User: The target is coenzyme PQQ synthesis protein D (PqqD) from Cyanobacteriota.

Target sequence: MSLTTTISTNTTVVATPEQVSSDLAGESVILNLKTGMYFGLNEVGASIWNLLQQPRSVKDICDQILDQYEVESDQCEQDVLRLLNELVESDLIEIKDVATA

Starting minibinder: SKKKFRIIIYKIKDKEDLKNLLKNPKPIKLNLIIIERDSKGVRVYSADIEIPEEILKKLVKGKSEAEKQLEVLKYAIKEMRKQ

Model: All structures and binding outcomes here are computed predictions, not measurements.

User: Binder K3 forms a salt bridge with target E43, while L18 and L73 touch target Y38. Does K3Q+L18M+L73F weaken predicted binding?

Model: Yes, it comes out weaker, so the starting design remains the baseline. M18 and F73 keep their partners. Q3 trades the salt bridge for a hydrogen bond and loses backbone bonds to target Q68 and E70, possibly loosening the binder's loop.

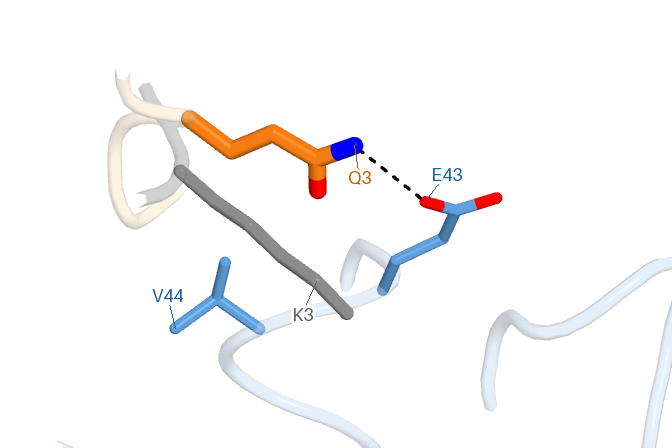
K3Q near target E43 and V44, with the old side chain gray, the new one orange and target residues blue. These views use one predicted model apiece and draw its polar contacts as dashes; the discussion ignores those that don't recur across predictions.

User: Binder I8 bonds to target N42, K11 pairs with target E86, and L73 touches target V29 and Y38. Is I8V+K11E+L73V predicted to hold on as well?

Model: Yes, and even better, making this candidate the baseline. V8 keeps its backbone bonds, E11 rests against target M37 and F39 without the salt bridge, and V73 retains only target Y38. Binder I7, I9 and Y10 gain contacts, perhaps reflecting better seating.

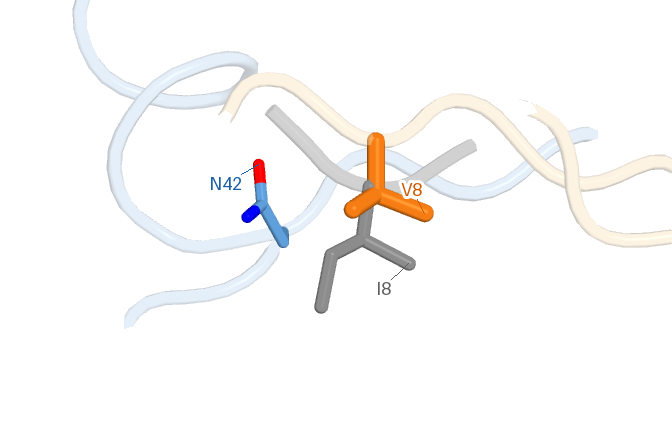
I8V beside target N42.

User: Binder V8 contacts target N42, Q69 hydrogen-bonds to target Y38, and L70 covers target V20, S21 and V29 through L31. Claim: V8R+Q69Y+L70G improves predicted binding. Agree?

Model: Disagree; it is predicted to bind far worse. Binder Y69 loses the hydrogen bond, and G70 has only a backbone bond to target Y38. Emptying that largely hydrophobic patch is a likely cost.

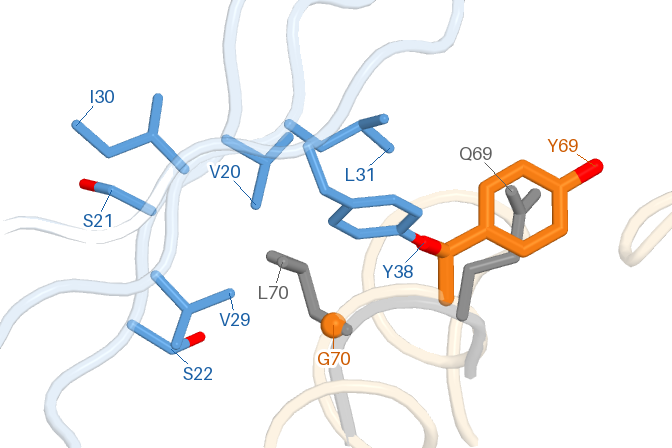
L70G and Q69Y near target V20, V29, L31 and Y38.

User: Binder K2 touches target E70, while Y10 and Q69 hydrogen-bond to target E27 and Y38 respectively. Would you keep K2Y+Y10F+Q69R or drop it?

Model: Either way; predicted binding hardly shifts, and the baseline stays. Y2 and R69 preserve their contacts. F10 lacks the hydroxyl that reaches target E27, so that bond seems dispensable.

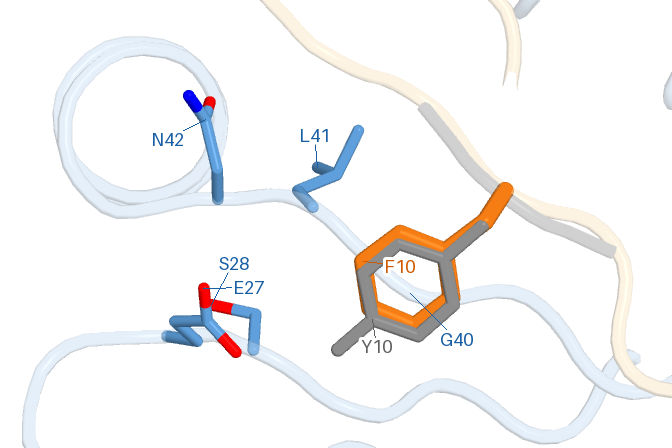
Y10F near target E27, G40 and L41.

User: Binder I7 sits among target V44, D79, V80 and L83, E11 touches target F39, and L70 fills the target's V20 patch. Does I7L+E11K+L70A make a weaker binder in the model?

Model: Yes, far weaker. L7 exchanges target V80 for I48, K11 keeps its neighbors, and A70 merely grazes the patch. Alanine is probably too short to replace leucine.

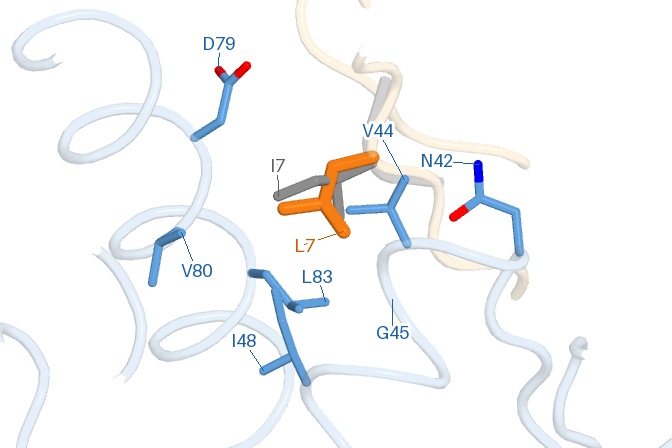
I7L among target V44, I48, V80 and L83.

User: Binder F5 nestles among target V44, I65, Y69 and V71, while I9 and Y10 both touch target L41. Does F5Y+I9Y+Y10I hold on as well in the prediction?

Model: No, less well. Y5 and Y9 gain hydrogen bonds to target D79 and S90 respectively, but I10 loses target E27 and L41. The new bonds may not repay the cost of burying hydroxyls.

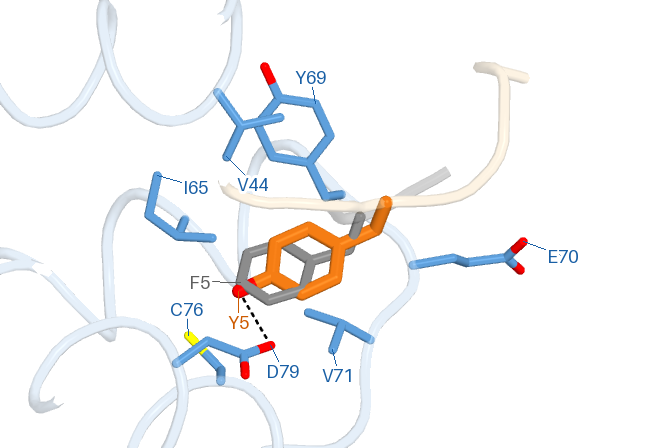
F5Y among target V44, I65, Y69 and D79.

User: Binder I9 touches target L41, L83 and E86, Y10 bonds to target E27, and I33 has no stable contact. Claim: I9F+Y10R+I33T beats the baseline. Agree?

Model: Agree, it is predicted to bind better and becomes the baseline. F9 additionally reaches target F39 and L87, and R10 forms a salt bridge with target E27. The ring plausibly fills the hydrophobic site better, though no edit is tested alone.

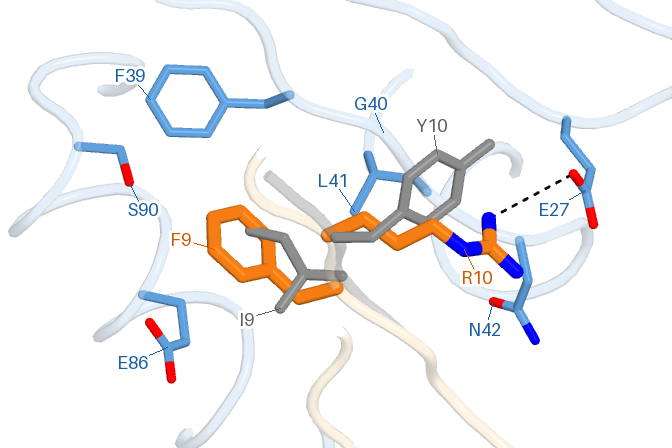
I9F and Y10R near target E27, F39, L41 and E86.

User: Binder E11 touches target M37 and F39, K78 lies against target L24, and R81 pairs with target E27. Keep or drop E11D+K78V+R81Y?

Model: Either way; computed binding is about equal, so the baseline stands. V78 still meets target L24, D11 loses target M37, and Y81 makes no lasting contact. That salt bridge appears to contribute little.

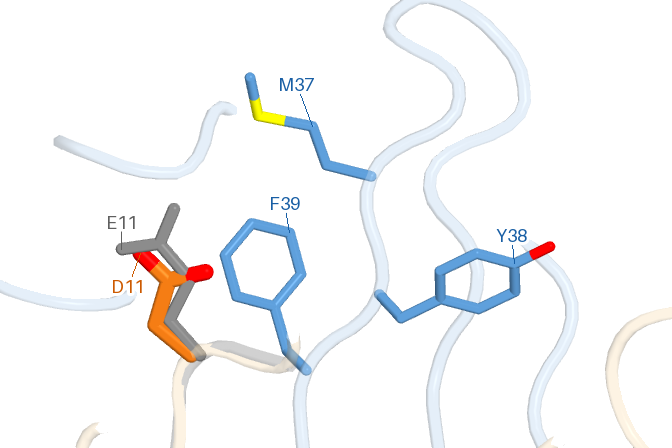
E11D beside target M37, Y38 and F39.

User: Binder F5 occupies the target's I65 pocket, R10 pairs with target E27, and L18 grazes target Y38. Does F5L+R10D+L18I weaken expected binding?

Model: No, it is essentially unchanged, and the baseline stays. L5 retains much of the pocket, and I18 settles against target Y38. D10 loses the salt bridge but keeps its backbone bond to target G40, suggesting that backbone pairing matters more than charge here.

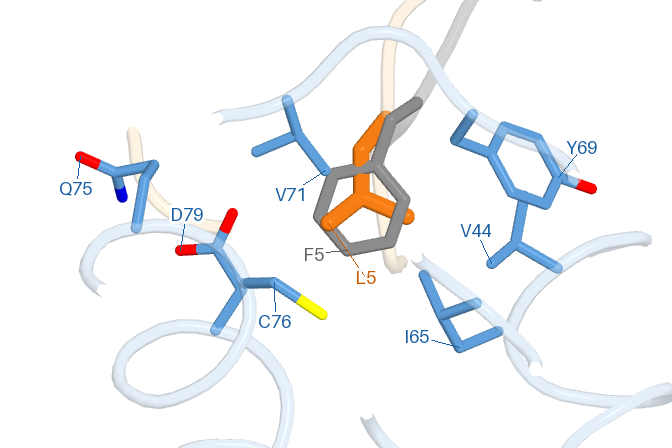
F5L among target I65, Y69, V71 and D79.

User: Binder F9 spans target F39, L41, L83, E86 and L87, while A66 and V73 touch target V20 and Y38 respectively. Is F9L+A66L+V73Y expected to hold on as well?

Model: No, far less well. L9 keeps only target F39 and L41, L66 moves to target L33, and Y73 stays on target Y38. Underfilling at position 9 and crowding along the binder's helix could both contribute.

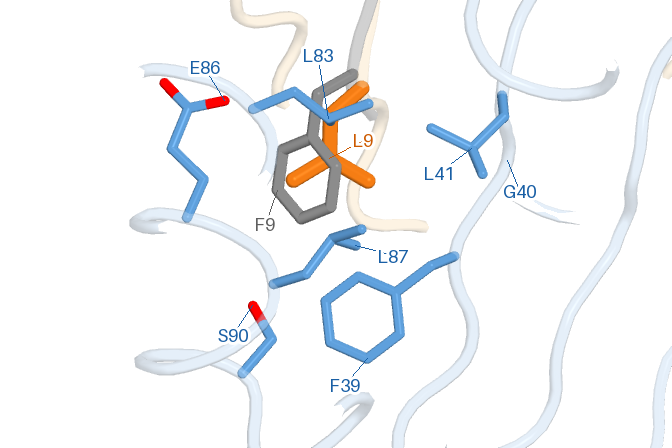
F9L near target F39, L41, L83 and L87.

User: Binder V8 bonds to target N42, L70 covers the target's V20 patch, and R81 pairs with target E27. Claim: V8Y+L70M+R81K is the better candidate. Agree?

Model: Disagree; modelled binding is worse. All three keep their partners, and M70 adds target S22, although binder I7 and A66 lose some packing. The contacts offer no clear explanation.

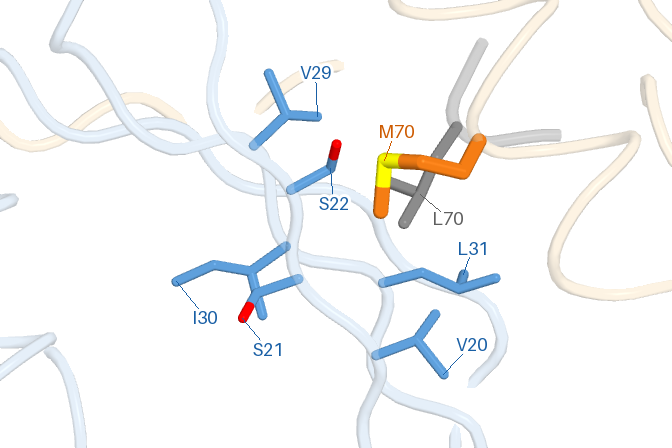
L70M against target V20, S22, V29 and L31.

User: Binder Q69 and V73 touch target Y38, and L70 lies against target V20 and V29. Keep or drop Q69R+L70F+V73F?

Model: Drop it; predicted binding suffers. Both rings gain contacts, but R69 loses its hydrogen bond to target Y38, and binder K74 leaves target S22. Since Q69R is tolerated in an earlier candidate, the bulky rings may be displacing the helix.

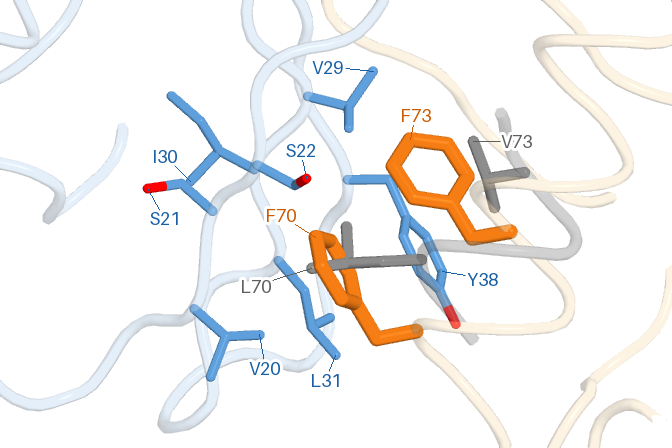
L70F and V73F near target V20, S22, V29 and Y38.

User: Binder Q69 touches target L31 and Y38, L70 fills the adjoining patch, and I77 meets target L24. Does Q69S+L70P+I77L weaken computed binding?

Model: Yes, greatly. S69 still bonds to target Y38, but P70 retains only target L31, and L77 just brushes target V29. Proline lacks a backbone NH, so it may distort the helix as well as underfill the patch.

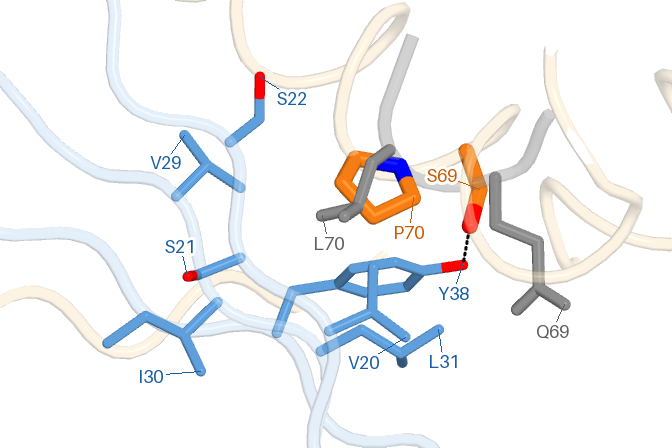
L70P and Q69S near target V20, V29, L31 and Y38.

User: Binder R6 and I12 make backbone bonds to target N42 and Y38 respectively, and A66 touches target V20. Is R6E+I12P+A66I predicted to hold on as well?

Model: No, much less well. E6 keeps its bond, but P12 loses the strand pairing, as expected for a residue unable to donate a hydrogen bond. I66 shifts to target L33, like L66 earlier, hinting at limited room.

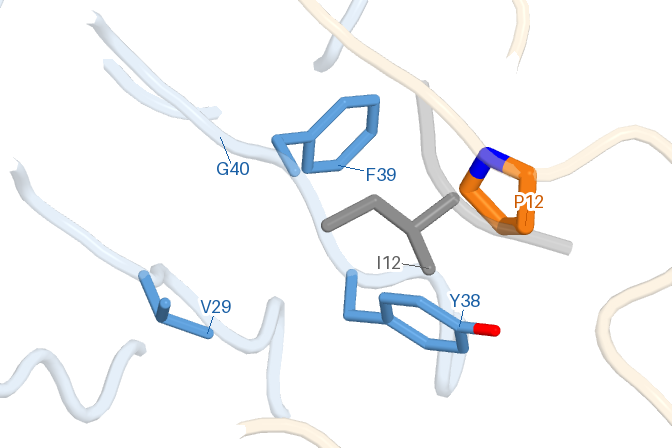
I12P beside target Y38 and F39.

User: Binder F5 sits in the target's I65 pocket, E11 touches target M37 and F39, and L70 covers the target's V20 patch. Claim: F5Y+E11L+L70F improves on the baseline. Agree?

Model: Disagree; predicted binding is far worse. Y5 bonds to target D79, L11 keeps its neighbors, and F70 trades target I30 for S22 and Y38. F5Y and L70F each appear in another losing candidate, so a buried hydroxyl and excess bulk are both suspects.

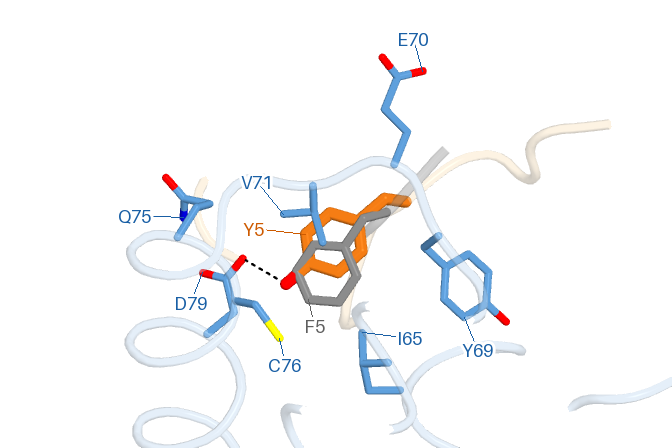
F5Y near target I65, Y69, V71 and D79.

User: Binder F5 and L70 occupy those same hydrophobic sites, and E71 skims target S22. Keep or drop F5V+L70R+E71L?

Model: Drop it; predicted binding suffers badly. No reliable bound arrangement emerges, so the new contacts are unknown. Valine may underfill one site while arginine brings charge into the other.

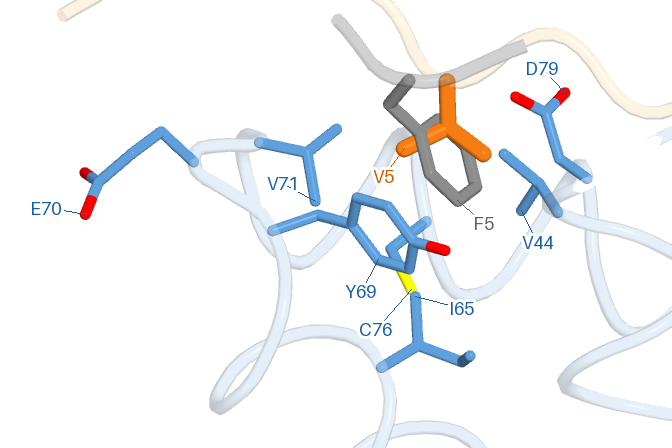
F5V with target V44, I65, Y69 and V71.

User: Binder K4 grazes target V44 and Y69, R6 bonds to target N42, and F9 reaches from target F39 to L87. Does K4I+R6M+F9H weaken predicted binding?

Model: Yes, it comes out weaker. I4 has no stable contact, M6 keeps its backbone bond, and H9 loses target L87. Binder R37 also loses its salt bridge to target E86. The smaller, more polar ring probably suits this site less well.

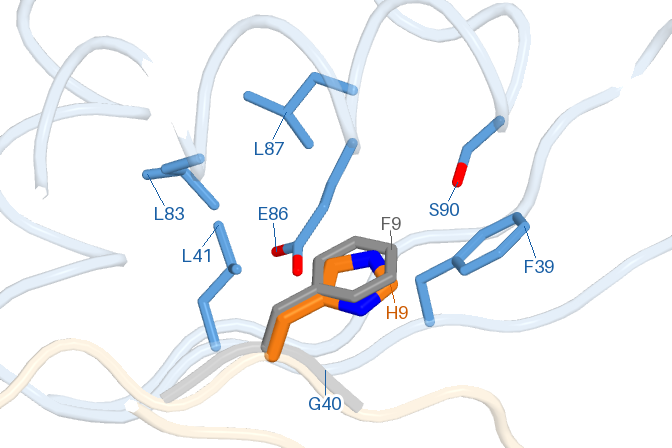
F9H among target F39, L41, E86 and L87.

User: Which design is best overall?

Model: The one carrying I8V+K11E+L73V and I9F+Y10R+I33T. It is predicted to bind far better than the start, with a confidently modelled interface.

Final sequence: SKKKFRIVFREIKDKEDLKNLLKNPKPIKLNLTIIERDSKGVRVYSADIEIPEEILKKLVKGKSEAEKQLEVVKYAIKEMRKQ

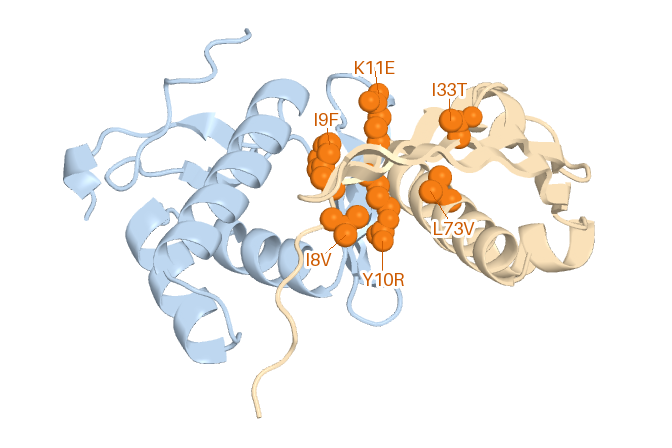
The final complex, with the target pale blue, the binder pale orange and side chains changed from the start as orange spheres.

User: What does this target want from a binder?

Model: The predictions favor well-fitted hydrophobic side chains and intact backbone pairing, though grouped edits leave individual roles inferred. Binder position 5 suits phenylalanine or leucine in the target's I65 pocket, I7 sits between target V44 and L83, and position 9 favors phenylalanine reaching target L87. Binder positions 8, 10 and 12 should keep their backbone bonds to target N42, G40 and Y38.

On the binder's helix, the predictions favor leucine at 70 against target V20, V29 and L31, since every candidate replacing it fares worse, with compact A66 and V73 alongside. Salt bridges to target E27 look optional.

They disfavor proline at binder 12 or 70, polar rings at 5 or 9, bulk at 66 or 73, and tiny, charged or aromatic residues at 70.